The surface this antibody Fv covers is a stretch of helix and its neighbouring loops on a RidA family protein from Catenulispora. It mixes small and aromatic side chains with exposed charges. Every structure and every effect on binding described here is computed, and none has been measured.

Target: MTDDRLTLLNPPGLHPTSGYAHVTIAPAGRTAHLAGLCPLDADEKVVGPDLDTQIDQLVANALTILRASGATPHDVVRSVIYVVSDQSAVLAAAWDRLTASELGPAFRTASTLLGVAALGYGGQLIEVDLTAALEG

Starting Fv: VH: QVQLKESGPDLVQPSQTLSLTCTVSGFSLTAYKVHWVRQPPGKGLEWVGTLLFFGSTIYNSALKSRLSISRDTSKNQVFLKLSSLETEDTAMYYCTRQGLGNRGRSGLDYWGQGTSVTVSS VL: DIQMTQTTSSLSASLGDRVTFSCRASQDIWDYLNWYQQKPDGTVKLLIFYASKLQSGVPSRFSGSGSGTDYSLTIANLEQEDFATYFCQQSYKAKLTFGSGTKLEIK

Computed backbone of the complex, before any changes:
Amino acid sequence: MTDDRLTLLNPPGLHPTSGYAHVTIAPAGRTAHLAGLCPLDADEKVVGPDLDTQIDQLVANALTILRASGATPHDVVRSVIYVVSDQSAVLAAAWDRLTASELGPAFRTASTLLGVAALGYGGQLIEVDLTAALEG
Amino acid sequence: QVQLKESGPDLVQPSQTLSLTCTVSGFSLTAYKVHWVRQPPGKGLEWVGTLLFFGSTIYNSALKSRLSISRDTSKNQVFLKLSSLETEDTAMYYCTRQGLGNRGRSGLDYWGQGTSVTVSS
Amino acid sequence: DIQMTQTTSSLSASLGDRVTFSCRASQDIWDYLNWYQQKPDGTVKLLIFYASKLQSGVPSRFSGSGSGTDYSLTIANLEQEDFATYFCQQSYKAKLTFGSGTKLEIK
């Protein structure tokens, strides 16, 4: 059962992307707006302390929330990735790990990758904001 | 025109380090994942490892302790180093890229011709 | 790791025949299943991606089907150039795995 409801557009004349799309066009319908995904375990504790461990927990949480919403990573139309760092190399490594994970299909659409000074939970190094288009 | 070409020594000795180069053209190494795949004589294809968009790597667990994949984006080259060679490392070695497809759902769409490596005393 | 099983190591067929290759994954791979042709000279070519999508430049006599854990490649009207080895491969996990291959030989 192929789900190709989304249109991904990479206009000529723009830079080649690294896995994401310049534009995502979703059909009319219901939209799921996920709260910021954090690397918390079931007891509201930030895992870690390292970024890779936090990414892996965040991915597991994202898959759980997407399933509960009736969505898969392929339904994600937009993502915003927040990494606690002022180093572009750290942001690039986060991108590589996220795109290689089971959540990876979520990052084939429009995406924003940002370094930030801090996130809301102590020790938190990553947060991801996802928006998904649901079948109606 | 998308091309990948493997190069390196065709005969190496056990315990030495294999060094292979994949030279690419027609695409950016930051826009596509590149994989190394090998095939021992008379056997099937075995994934060796992957170079991700920004230089992170994933390795086959059986080879991980001996394996290093890296790149030089300015020269359009991807490198494979496999240390502590064994005769079982004799294989055809391919580099290949992962396509993006219409929706990012694609296979390995372009392959090099492969380079034959024999590990023998 | 995801095991990909191609239980048949070789098939024999004649020009014009229809053949089907089977591939089974050790877990659901959500249609992230690709098929490759390897010619006797070692060249490898993508035929089918995402279980059923035909790669650009591949003749329409090739088709893919299946879902979940069970997938198939079908070649209708075999031609001389189709006698080769066929591999399935999953890309659901970043650690890629291939089936052992099925060689198609001329009868």

Residues are numbered sequentially along each chain, without an antibody numbering scheme. H: marks the heavy chain and L: the light chain, and residues with no prefix belong to the target.

In the starting model, CDR-H2 lies along the helix bearing Ala92, Trp95, Asp96 and Ala100, and reaches the loop at Ser18. CDR-H3 and CDR-L1 meet His74, while CDR-L3 contacts Ala100 and Glu102. This Fv is the first running best, and each design is built on and compared with the running best of the moment.

As a result of H:p.Leu52Asn/H:p.Ile58Phe, predicted affinity falls sharply. In CDR-H2, H:Leu52 rests against Asp96 and Ala100, while H:Ile58 only grazes Ala100. The variant has no reliable placement on the target. A polar amide may be a poor substitute for leucine's greasy surface, or the new ring may crowd the helix, but the pair cannot be separated.

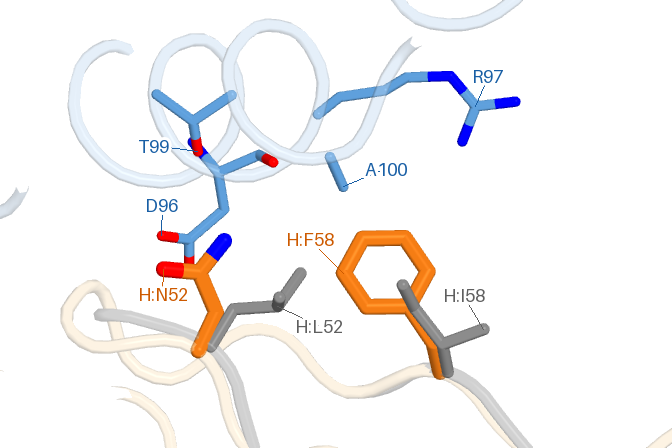
H:p.Leu52Asn/H:p.Ile58Phe laid onto the earlier pose near Asp96 and Ala100, with old side chains gray, new ones orange and target residues blue. In every panel, a dashed line is a polar contact in that particular model; only those that persist from model to model count as bonds in the text.

The modelled consequence of L:p.Ala94Leu is greatly weakened binding. The methyl group of L:Ala94, in CDR-L3, sits against Ala100, and with leucine there the complex no longer settles convincingly. Two alanines allow a very close approach, which probably leaves no room for a branched side chain.

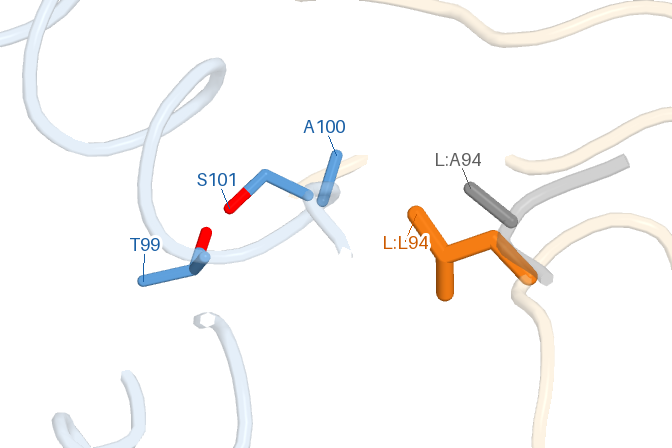
L:p.Ala94Leu beside Thr99, Ala100 and Ser101.

With H:p.Ser56Asp, binding is predicted to worsen. H:Ser56 of CDR-H2 hydrogen-bonds to Asp96 through both its backbone and its hydroxyl. The aspartate holds no lasting contact, and the Fv adopts a different pose. Replacing a hydrogen-bond donor with a negative charge likely repels the target's carboxylate.

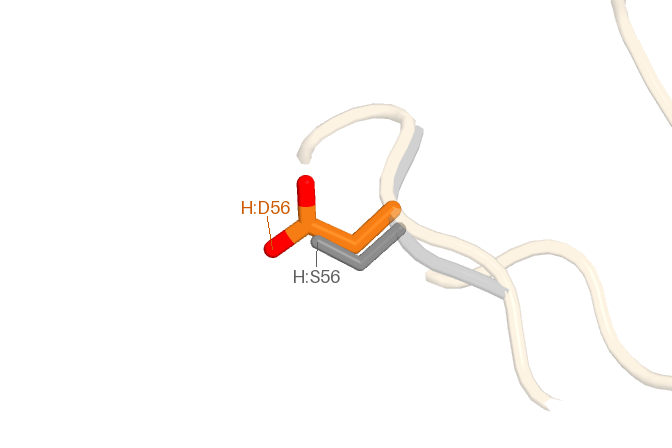
H:p.Ser56Asp, with the old binder laid onto the new pose.

As a result of L:p.Asp31Thr, computed affinity decreases. L:Asp31 in CDR-L1 just brushes Met1, and the neutral threonine makes no consistent contact. Elsewhere, H:Arg103 picks up Leu8. These small changes do not explain the loss.

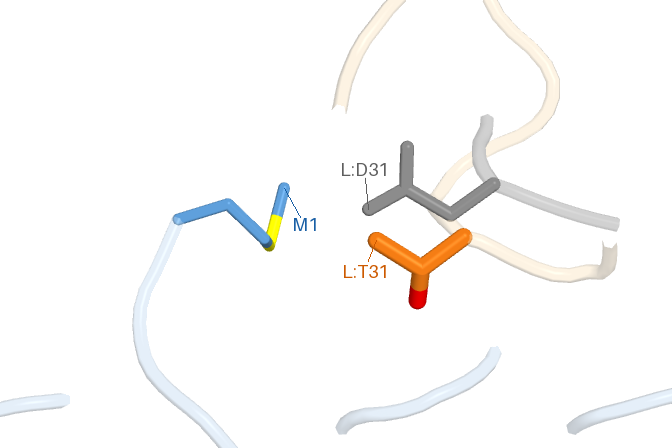
L:p.Asp31Thr near Met1.

The predicted consequence of H:p.Leu52Phe is much weaker binding. The phenylalanine touches Asp96 and Ala100 just as the leucine does, so the contacts alone offer no explanation. Perhaps a broad, rigid ring fits this spot less comfortably, even with the same neighbours.

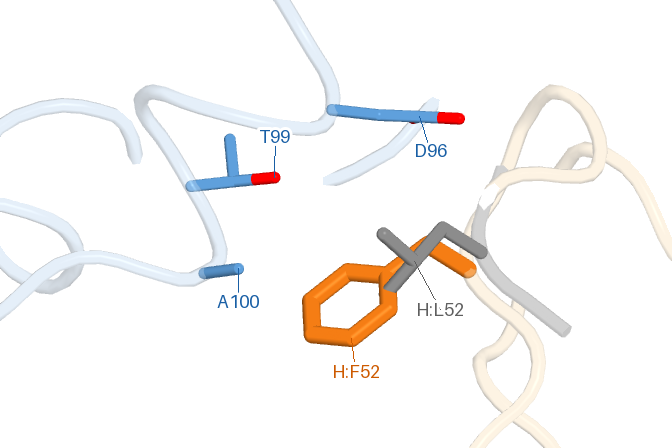
H:p.Leu52Phe against Asp96, Thr99 and Ala100.

When L:p.Lys95Arg/L:p.Leu96Ala is introduced, modelled binding worsens. Neither CDR-L3 position engages the target before or after. H:Phe53 gains Thr99 and H:Arg103 gains His74, including a hydrogen bond to its backbone, yet the design still loses. Trimming the leucine might remove support within the Fv, though neither mutation is tested alone.

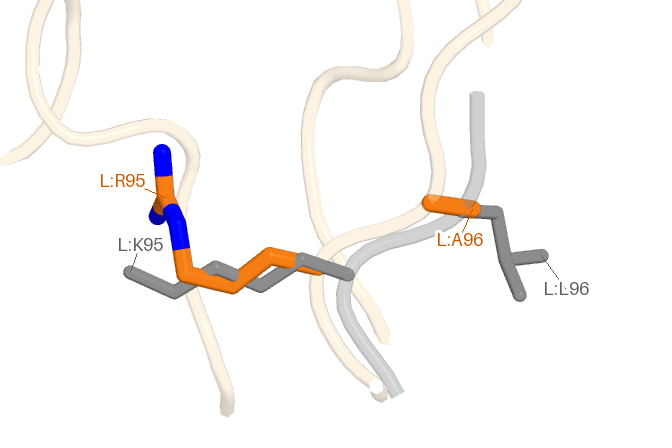
L:p.Lys95Arg/L:p.Leu96Ala, with no target residue close enough to draw.

As a result of H:p.Phe54Arg/H:p.Arg105His, predicted affinity drops steeply. The ring of H:Phe54 nestles among Ser18, Ala92, Trp95 and Asp96. In CDR-H3, H:Arg105 leans on and hydrogen-bonds to His74, close to the similarly charged Arg108. The variant finds no dependable binding mode. Any relief of that repulsion may be outweighed by putting a charge in the aromatic ring's place, but either mutation could be responsible.

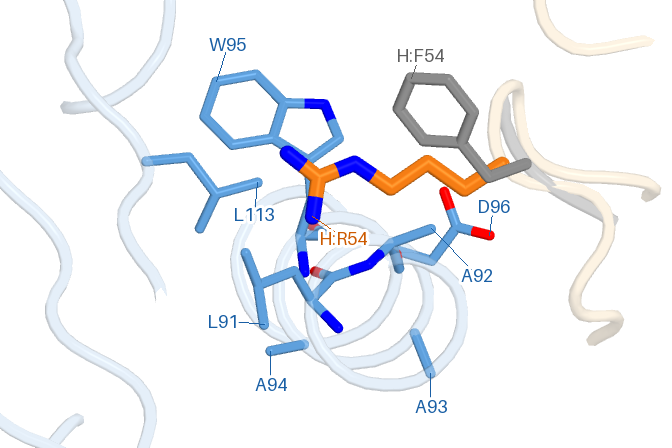
H:p.Phe54Arg laid onto the earlier pose near Ala92, Trp95 and Asp96.

The computed consequence of H:p.Lys33Phe is strengthened binding. This CDR-H1 position only skims Thr99, whether as lysine or phenylalanine, but H:Phe53 now presses against Thr99 and H:Arg103 reaches Met1. An uncharged ring may help seat the neighbouring CDR-H2 on the helix. The design becomes the running best.

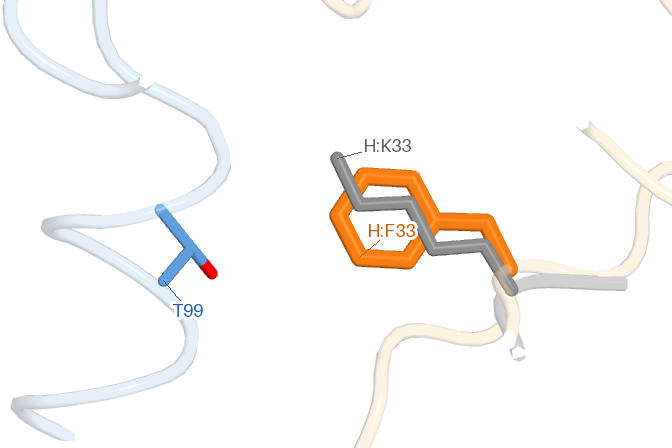
H:p.Lys33Phe next to Thr99.

For H:p.Leu52Ile/L:p.Tyr92Leu, the prediction is far poorer binding. In the running best, H:Leu52 covers Asp96 and Ala100, and L:Tyr92 of CDR-L3 lies against Glu102 and hydrogen-bonds to it. Neither replacement keeps hold of the target. The pose shifts, H:Phe53 loses its backbone bond to Asp96, and H:Arg103 leaves Met1. Isoleucine's earlier branching and the missing tyrosine are both plausible causes.

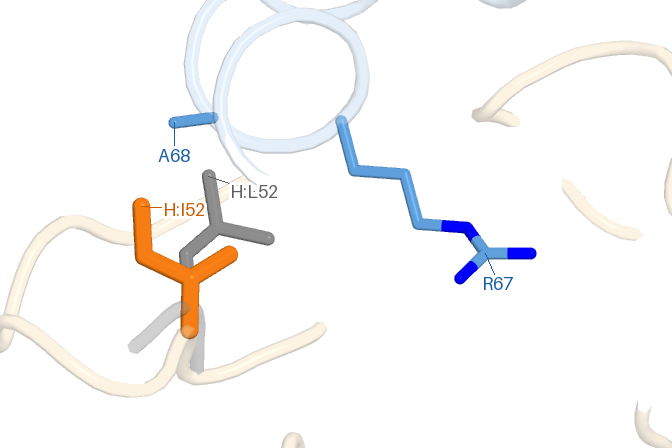
H:p.Leu52Ile, with the old binder laid onto the new pose, near Arg67 and Ala68.

As a result of L:p.Ser91Asn/L:p.Lys95Arg, modelled affinity increases. These CDR-L3 positions make no stable contact with the target in either form. The gains appear in the heavy chain, where H:Phe33 settles onto Thr99 and Ala100, and H:Leu100 meets Arg108. That suggests an indirect adjustment of the loops. L:Arg95 has also appeared in a losing pair, so it cannot be credited on its own. Both mutations join the running best.

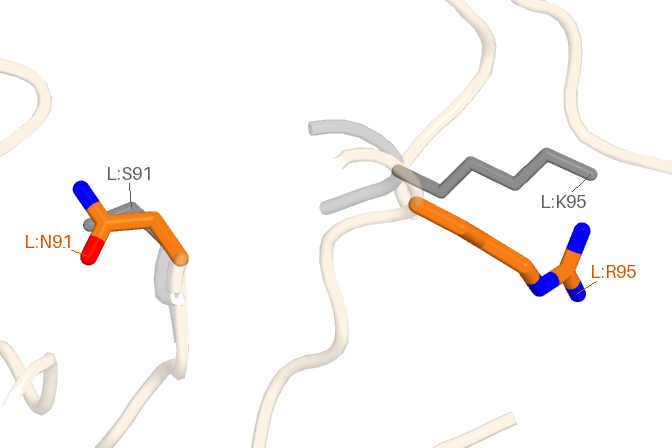
L:p.Ser91Asn/L:p.Lys95Arg, with no target residue within drawing range.

The expected consequence of H:p.Phe54Tyr is severely weakened binding. Only a hydroxyl is added to the ring lodged among Ser18, Ala92, Trp95 and Asp96, yet the Fv can no longer be placed with confidence. The niche seems to lack either the space or a suitable partner for a polar group at the ring's tip.

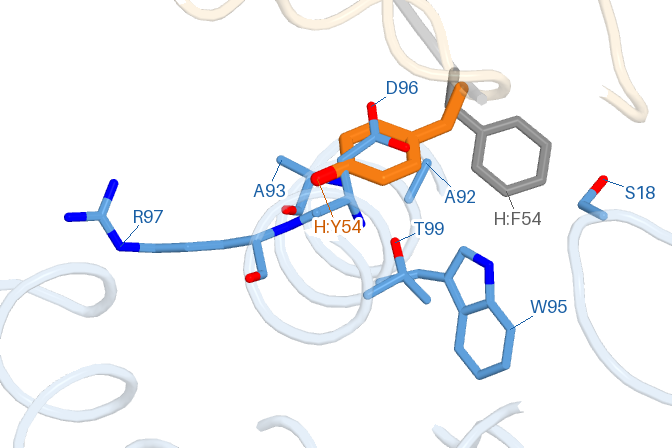
H:p.Phe54Tyr laid onto the earlier pose among Ser18, Ala92, Trp95 and Asp96.

With H:p.Ser106Gly, binding is predicted to improve. Neither residue at this CDR-H3 position holds on to the target. Nearby, H:Arg103 gains contact with His74, while H:Leu100 gives up Gly19. Glycine permits backbone angles that serine disfavors, which may let the loop lie more easily against the surface. The mutation is carried into the running best.

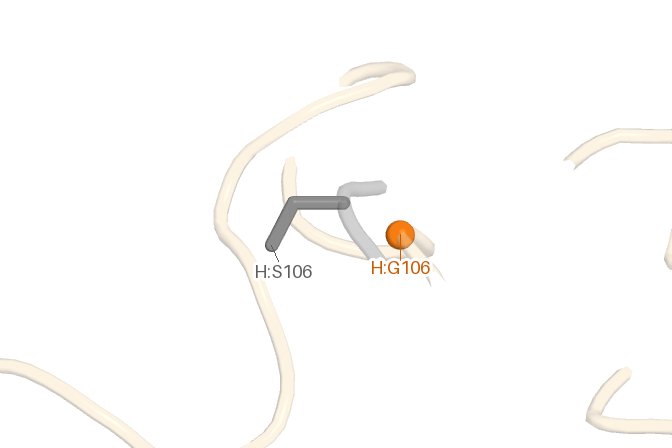
H:p.Ser106Gly, with no target residue near enough to show.

As a result of L:p.Tyr92Arg, computed affinity decreases greatly. The tyrosine lies against Glu102, so a positive charge might seem a natural partner, but the variant yields no trustworthy pose. The flat ring may matter more than charge here, and the nearby Arg67 could repel an incoming arginine.

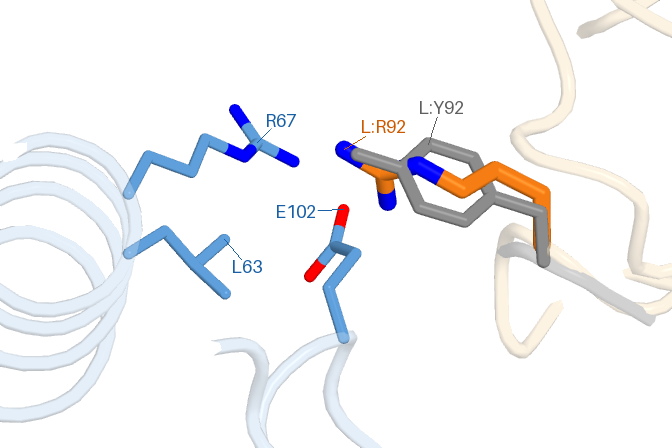
L:p.Tyr92Arg laid onto the earlier pose near Leu63, Arg67 and Glu102.

The predicted consequence of L:p.Tyr50Gln is essentially preserved binding. L:Tyr50 in CDR-L2 only glances off His74, and glutamine makes no persistent contact. H:Asn102 gains a backbone hydrogen bond with Arg108. This ring appears to contribute little, but with no clear gain the running best keeps it.

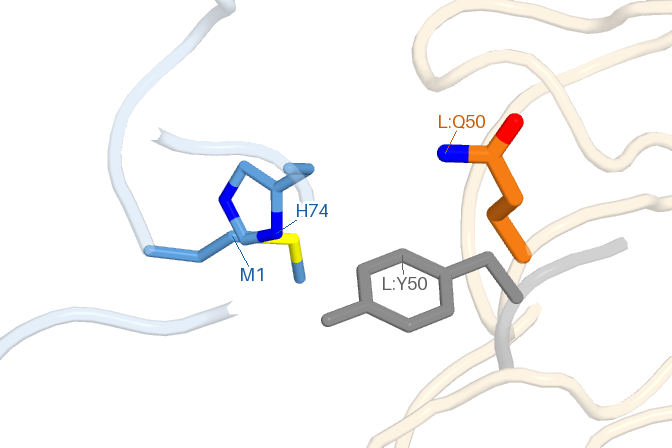
L:p.Tyr50Gln near Met1 and His74.

Under H:p.Arg103Gln/L:p.Tyr92Asp, modelled binding worsens greatly. H:Arg103 of CDR-H3 forms a salt bridge with Asp4, bonds to the His74 backbone and lies along His74, Pro105 and Arg108. Glutamine keeps those neighbours and bonds to the Pro105 backbone instead, but forfeits the salt bridge. L:Asp92 swaps a ring against Glu102 for a like charge beside it. H:Arg105 trades its bonds to the Ala100 and Ser101 backbone for one to that of Glu102, and L:Trp30 leaves Arg67. Both charge changes look unfavorable, and their shares are unknown.

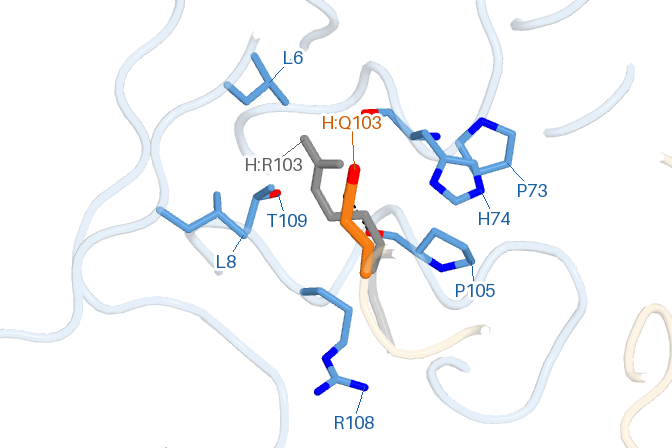
H:p.Arg103Gln near His74, Pro105 and Arg108.

As a result of H:p.Phe33Met, predicted affinity falls a long way. H:Phe33 by now covers Thr99 and Ala100, whereas methionine makes only slight contact with Thr99. Since lysine also does worse than phenylalanine, the position probably needs a broad ring, and a flexible chain falls short even when hydrophobic.

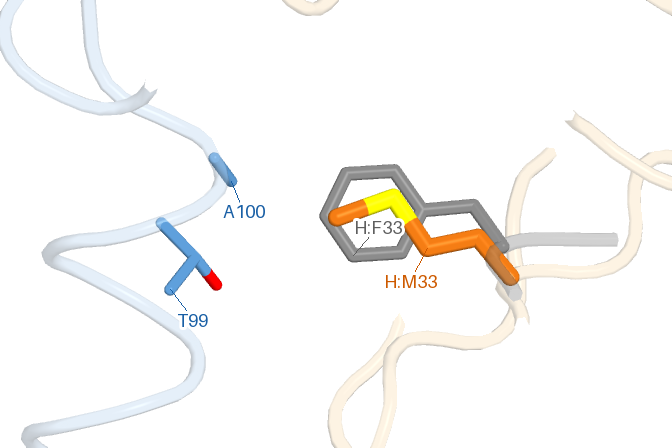
H:p.Phe33Met beside Thr99 and Ala100.

The computed consequence of H:p.Asn102Leu/H:p.Arg103Lys is roughly unchanged binding. H:Asn102 touches and hydrogen-bonds to His74, and leucine lets go of it. H:Lys103 loses the Asp4 salt bridge but touches Asp3 and His74, bonding to the Asp3 backbone. L:Tyr50 also gains a hydrogen bond to His74. These new contacts may offset the lost ones, and the pair is not carried forward.

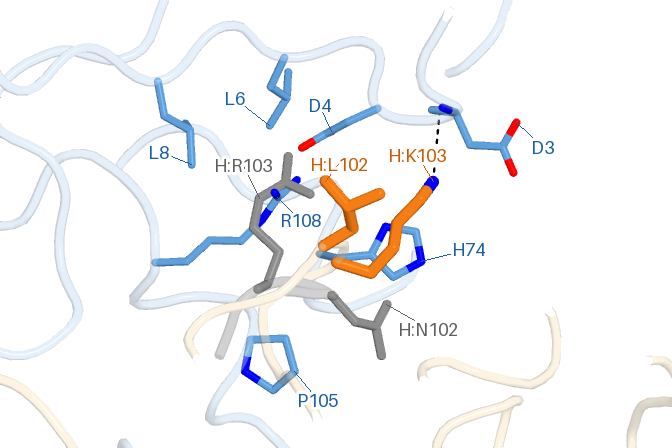
H:p.Asn102Leu/H:p.Arg103Lys near Asp3, Asp4, His74 and Arg108.

The best design overall carries H:p.Lys33Phe/H:p.Ser106Gly/L:p.Ser91Asn/L:p.Lys95Arg. It is predicted to bind far better than the starting Fv, and its interface is modelled with confidence.

Final Fv: VH: QVQLKESGPDLVQPSQTLSLTCTVSGFSLTAYFVHWVRQPPGKGLEWVGTLLFFGSTIYNSALKSRLSISRDTSKNQVFLKLSSLETEDTAMYYCTRQGLGNRGRGGLDYWGQGTSVTVSS VL: DIQMTQTTSSLSASLGDRVTFSCRASQDIWDYLNWYQQKPDGTVKLLIFYASKLQSGVPSRFSGSGSGTDYSLTIANLEQEDFATYFCQQNYKARLTFGSGTKLEIK

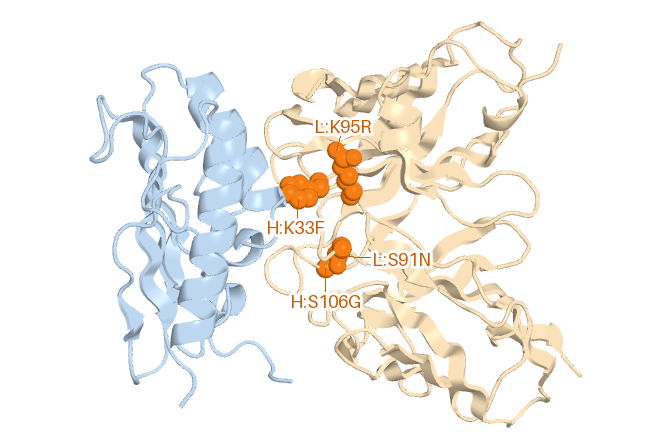
The whole final complex, with the target pale blue, the binder pale orange and side chains that differ from the start as orange spheres.

Above all, the predictions favor a close fit along the helix from Ala92 to Ala100. They favor phenylalanine at H:33 over Thr99 and Ala100, leucine at H:52, an unadorned phenylalanine at H:54 beside Trp95, and a small alanine at L:94. Asp96 is held by the CDR-H2 backbone and the hydroxyl of H:Ser56. At Glu102, the preferred arrangement is tyrosine at L:92 alongside a salt bridge from L:Lys93, though that lysine is never varied.

The side around His74 looks more forgiving. L:Tyr50 can become glutamine, and CDR-H3 tolerates rearranged contacts in a design that keeps a positive charge at H:103, near Asp3 and Asp4. Positions that never grip the target also matter, with glycine favored at H:106 and the pairing of L:Asn91 with L:Arg95.

The changes to avoid, by these predictions, are extra bulk facing Ala100 at H:52 or L:94, a polar tip at H:54, a flexible chain at H:33, loss of the ring at L:92, and acidic side chains next to Asp96 or Glu102.